Engineer: How does this minibinder sit on its target, a bacterial ArsR family transcriptional regulator?

Target: MTRTQTVTGDSGAGTPVPDPQEDDKLARLAKALGHPARIRIIRTLLRRRTCIGCDIVEEIGLAASTTSEHLRILKEAGLIIGEIARPRVCYSLDPTAAKPLMDFLRGIEAGNPPRLPE

Starting binder: SSIEEMIRELEKELDEYIKRGFSPRLIRNLKKILREYRNEAVIEIIKGAIGLMLIMDEIRKRQ

Backbone model:
């Protein structure tokens, strides 16, 4: 059975319909960015134009296990990409992953805030 | 309350971004949202937005 778009006239279509998947994505991005250590990781990746590996542990100044946990959170939010560059794993930013949060800020500045949880 | 304390702390942090050259209108509207919604989900979103603003500020300084 194919999902069919309902095209019947809904003249109230200006109001956004709740989308739990979009809300979850925004919340996940916000949670990932709401920690000072994860901000430091992102700033380190921005400063180094190239993919970096184990150097990030040394630059962040946290225990290796703690740094790995922060990297996992950033990776699961889609903010960083890990790829294998033997002998190490190499991390880089995905610049498009923050777009929903950037659009959120732009909407708020313009006076058109996106839908927020009540 | 705990939510009131969270909001006050975020408002103080947001005020620092005016000094960094972010739009006063953006900062005012963020504060208005915090006070209007007064819930943990919106607080977490605003914390993430502040994190992104810090990153954007860093990018601008390097350009």
């Amino acid at each position: 059975m194919t999902r069919t778009q309902t095209v019947t006239g809904d003249s109230g279509a200006g109001t956004p319909v709740p989308d739990p998947q979009e809300d979850d994505k925004l919340a996940r991005l916000a949670k990932a960015l709401g920690h000072p250590a994860r901000i430091r990781i992102i700033r380190t990746l921005l400063r180094r134009r190239t993919c970096i590996g184990c150097d990030i542990v040394e630059e962040i100044g946290l225990a290796a296990s703690t740094t790995s946990e922060h990297l996992r959170i950033l990776k699961e939010a889609g903010l960083i990409i890990g790829e294998i560059a033997r002998p190490r794993v190499c991390y880089s930013l995905d610049p498009t992953a923050a777009k929903p949060l950037m659009d959120f800020l732009r909407g708020i500045e313009a006076g058109n805030p996106p839908r927020l949880p009540e | 309350s705990s939510i009131e304390e969270m909001i006050r702390e975020l408002e103080k942090e947001l005020d620092e971004y005016i000094k960094r050259g972010f739009s006063p209108r953006l900062i005012r509207n963020l504060k208005k949202i915090l006070r209007e919604y007064r819930n943990e989900a919106v607080i977490e979103i605003i914390k993430g937005a502040i994190g992104l603003m810090l990153i954007m500020d860093e990018i601008r300084k390097r350009q």

Analyst: Binder helix 2 lies against target L105, I108, E109 and L116. Helix 3 covers a hydrophobic surface including target I39, I42, L101 and F104, with binder E58 pairing with target R43. All structures and binding effects here are computed and would need confirming by experiment.

Engineer: What happens with N to D at position 29, G to L at 51 and E to K at 58?

Analyst: The design ranks far below the start, with no reliable pose. Originally, binder N29 hydrogen-bonds to the backbone of target I108, and G51 grazes target L33 and I39. Leucine may crowd that spot and lysine may repel target R43, but the effects cannot be separated.

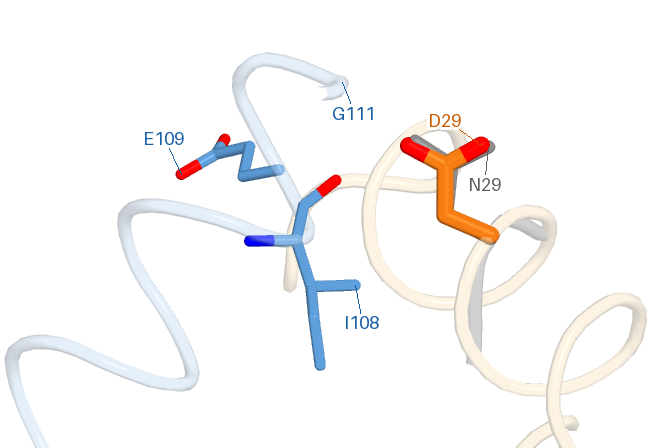
N to D at position 29, overlaid on the earlier pose, with the old side chain gray, the new orange, and target I108, E109 and G111 blue. In every panel, a dashed line is a polar contact in that particular model; the text follows the consensus of the predictions, so the two can differ.

Engineer: And L to E at position 26?

Analyst: It is predicted to impair binding greatly. Binder L26 rests against target L105, I108 and E109, whereas glutamate yields no dependable pose. A negative charge probably suits neither the hydrophobic neighbors nor the acidic one.

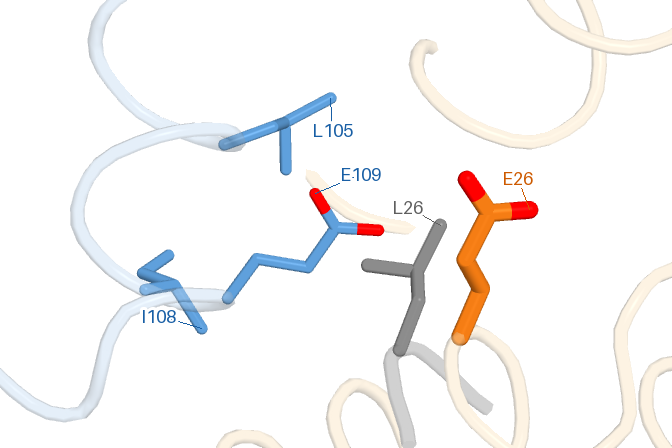
L to E at position 26, beside target L105, I108 and E109.

Engineer: What about N to A at position 29 alone?

Analyst: That ranks far lower, and the binder's placement becomes uncertain. Alanine lacks the amide that bonds to the backbone of target I108, suggesting this polar contact helps anchor helix 2.

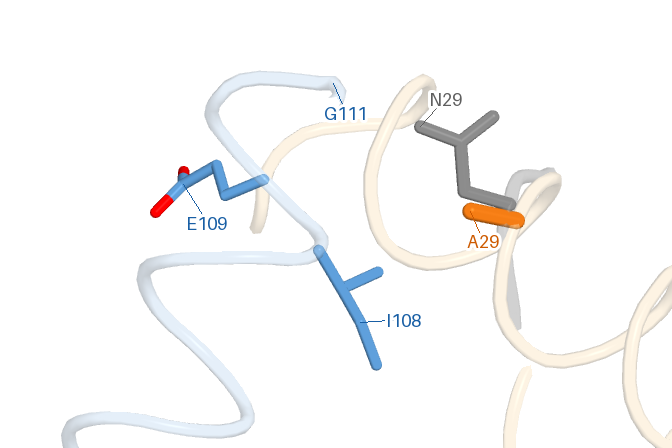
N to A at position 29, near target I108, E109 and G111.

Engineer: How does E to F at position 44 fare?

Analyst: It is predicted to bind more weakly. Glutamate only brushes target A30, and phenylalanine merely skims target A30 and G34. These contacts do not explain the loss.

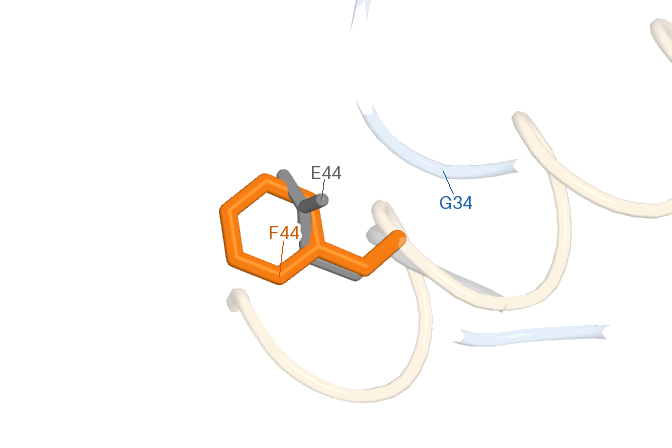
E to F at position 44 near target G34, with the old binder overlaid on the new pose.

Engineer: What about L to R at position 52 with I to Q at 55?

Analyst: The pair is predicted to be very harmful. Binder L52 nestles against target L101, M102 and L105, and I55 against target I42. No convincing pose remains, plausibly because charged and polar groups shed water at a cost that this greasy surface cannot repay.

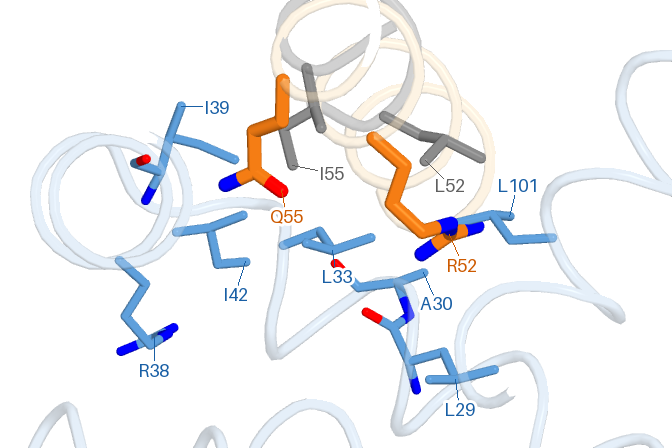
L to R at position 52 and I to Q at 55, overlaid on the earlier pose near target I39, I42 and L101.

Engineer: And I to F at position 33?

Analyst: This is predicted to improve binding, giving the best design so far. The ring keeps isoleucine's contacts with target I108 and L116 and adds F104, P113 and P114, apparently filling the space between the target's helix and loop. Binder N29 and Y37 gain hydrogen bonds to the target backbone, although some packing against target E109 and P117 goes.

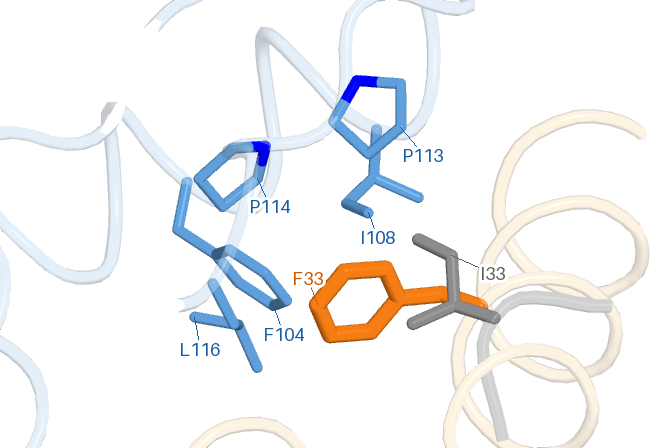
I to F at position 33, among target F104, I108, P113, P114 and L116.

Engineer: Keeping F33, what about E to R at position 36 and I to L at 45?

Analyst: The design ranks higher, and both carry forward. Binder residue 45 keeps target F104 and trades target L116 for target L26. Binder residue 36, previously without a steady partner, now sits near the like-charged target R115. Leucine's fit seems the likelier benefit, but neither replacement is isolated.

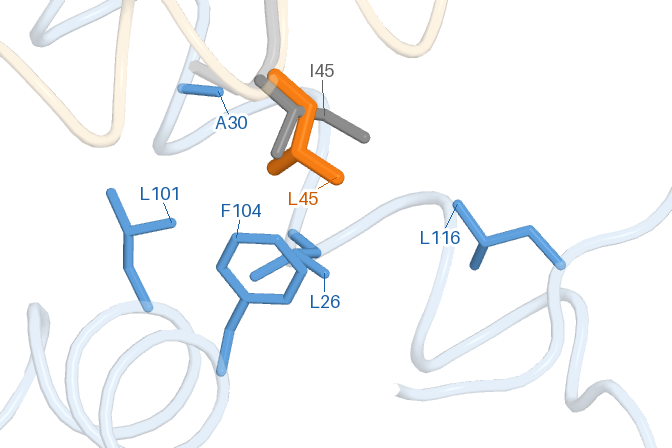
I to L at position 45, near target L26, F104 and L116.

Engineer: What comes of N to H at position 29, V to L at 42 and L to F at 45?

Analyst: Predicted binding is much weaker than for the best design so far, with no clear pose. Beforehand, binder N29 bonds to the backbone of target I108 and E109, V42 grazes target L116, and L45 meets target L26 and F104. Any of the larger side chains might disturb that fit.

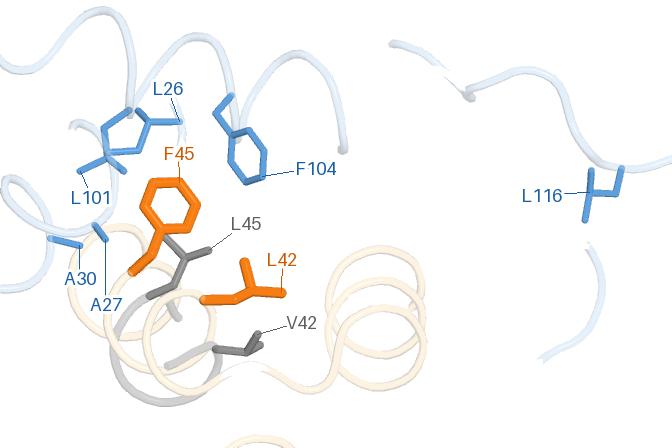
L to F at position 45 and V to L at 42, near target L26, F104 and L116.

Engineer: How about L to H at position 26?

Analyst: It ranks far lower. Leucine's packing against target I108 and E109 gives way to an unresolved placement. Together with the glutamate result, this suggests a need for a nonpolar side chain.

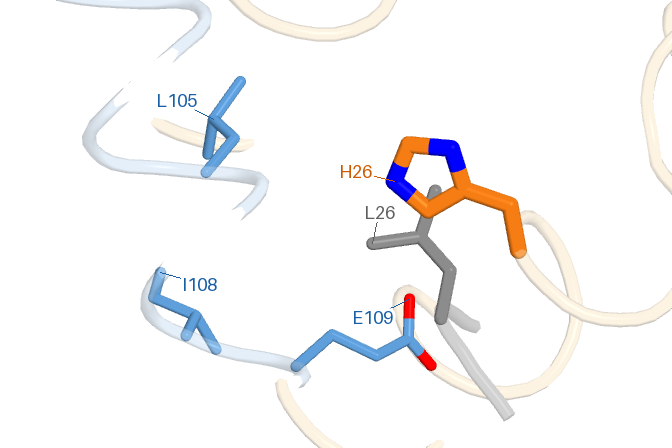
L to H at position 26, beside target L105, I108 and E109.

Engineer: And I to V at position 55 with E to N at 58?

Analyst: They are predicted to impair binding sharply. The shorter valine keeps target I42 but loses I39. Asparagine still touches target R43 but, being neutral, forfeits the salt bridge. Either loss could matter.

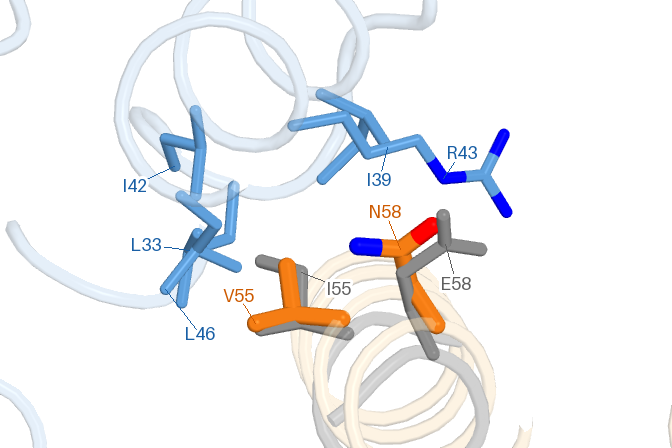
I to V at position 55 and E to N at 58, near target I39, I42 and R43.

Engineer: What about L to W at position 45, G to I at 48 and G to W at 51?

Analyst: That design ranks far lower and has no trustworthy pose. The binder's glycines lie lightly against the target, both near its L33, and may allow a close approach by having no side chain. Added bulk there, or where binder L45 meets target F104, could force the partners apart.

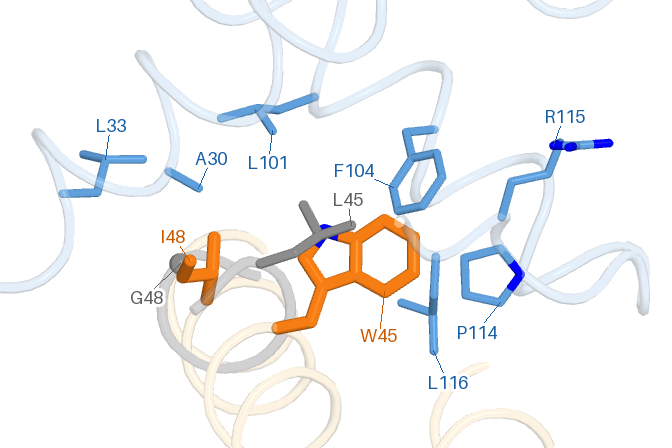
L to W at position 45 and G to I at 48, near target A30, L33, L101 and F104.

Engineer: And K to R at position 12 with R to N at 62?

Analyst: They are predicted to be harmless, ranking about the same, and are not kept. Binder position 12 has no steady contact either way. Asparagine gives up arginine's packing against target R47 but also removes a like-charge pairing, so the effects may cancel.

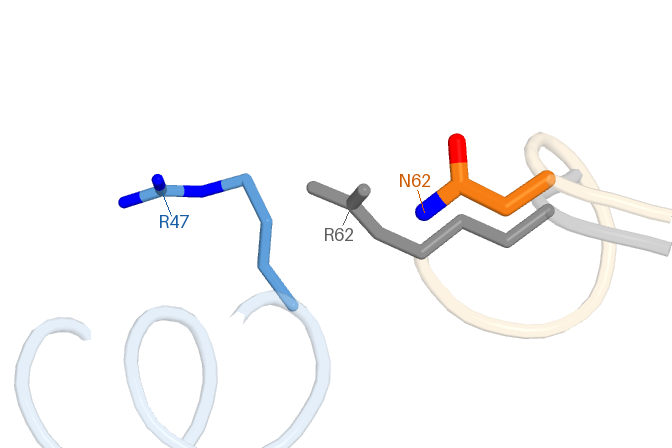
R to N at position 62, near target R47.

Engineer: How do R to L at position 25 and L to K at 45 fare?

Analyst: The design is predicted to bind far more weakly, without a settled pose. Leucine cannot reproduce binder R25's hydrogen bonds to the backbone of target E109 and A110, while lysine would bring charge against target L26 and F104. Both are plausible causes.

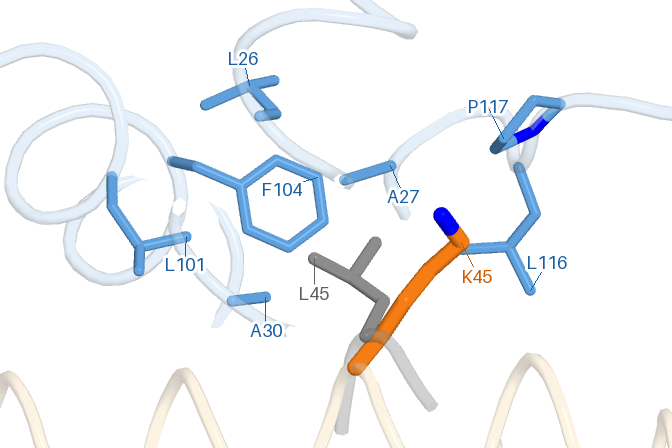
L to K at position 45, near target L26 and F104.

Engineer: What about V to A at position 42, K to Q at 47 and E to D at 58?

Analyst: Together they are predicted to be helpful, and all three carry forward. Binder residue 42 still grazes target L116, residue 47 still skims target L33 and G34, and aspartate preserves the salt bridge to target R43. Elsewhere, binder Y37 and L54 gain packing against target R115 and R43 respectively, and binder N39 bonds to the backbone of target P117. The benefit may come from a subtle resettling.

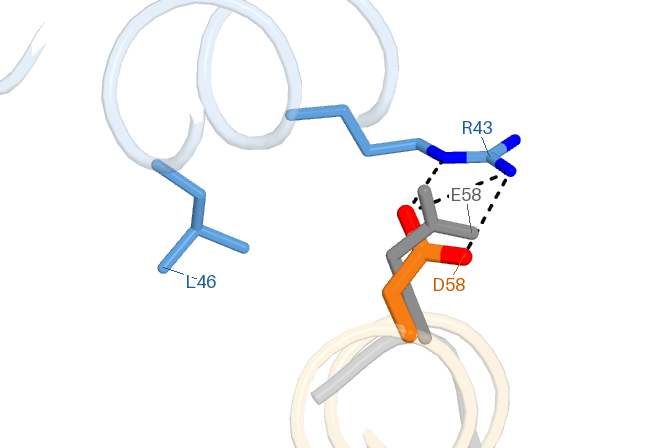
E to D at position 58, beside target R43 and L46.

Engineer: And L to Y at position 26, R to D at 36 and L to Y at 45?

Analyst: This ranks far lower, with no reliable placement. In the best design so far, binder R36 forms a salt bridge with target E118, which aspartate would probably repel. The tyrosines may also be too large or polar for the leucine sites beside target I108 and F104.

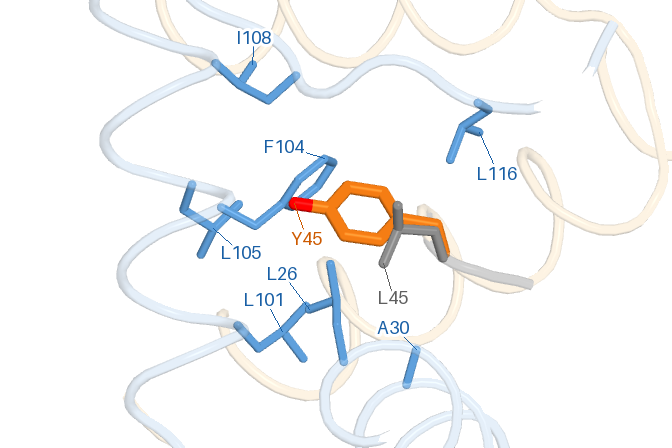
L to Y at position 45, overlaid on the earlier pose near target L26 and F104.

Engineer: What about A to M at position 42, L to M at 45 and G to V at 51?

Analyst: The combination is predicted to be very harmful, leaving the pose undetermined. Binder A42 only brushes target L116, and G51 target L33 and I39, so larger residues may not fit. Methionine might also match target L26 and F104 less well than leucine does.

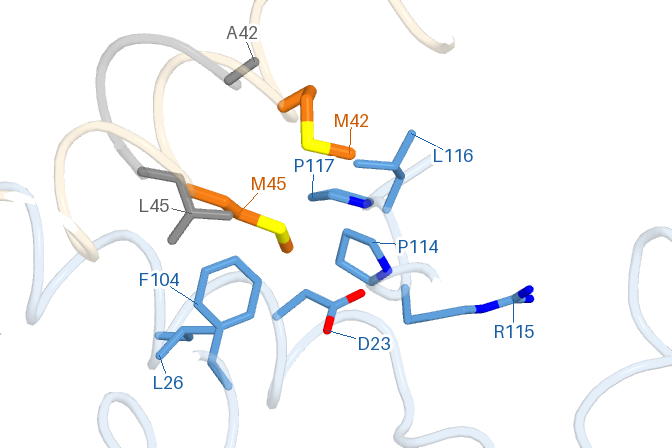
L to M at position 45 and A to M at 42, near target L26, F104 and L116.

Engineer: Which design is best overall?

Analyst: The one carrying F33, R36, A42, L45, Q47 and D58. It ranks far above the start and has a confidently predicted interface.

Final binder: SSIEEMIRELEKELDEYIKRGFSPRLIRNLKKFLRRYRNEAAIELIQGAIGLMLIMDDIRKRQ

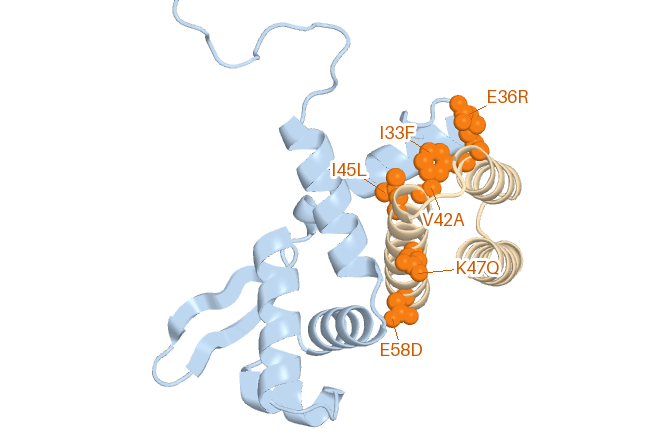
The final complex, with the target pale blue, the binder pale orange and side chains that differ from the start as orange spheres.

Engineer: What does this target want from a binder?

Analyst: The predictions favor a hydrophobic center: phenylalanine at binder position 33, leucines at 26, 45 and 52, and isoleucine at 55. Around it, they favor asparagine at 29 for the target backbone, an acid at 58 for target R43, and possibly arginine at 36 for target E118. Support is clearest at positions 26, 29 and 33, since the others change only in combinations. The predictions argue against charged or polar groups at the hydrophobic sites and, more tentatively, against aromatic rings at 45 or added bulk at glycines 48 and 51.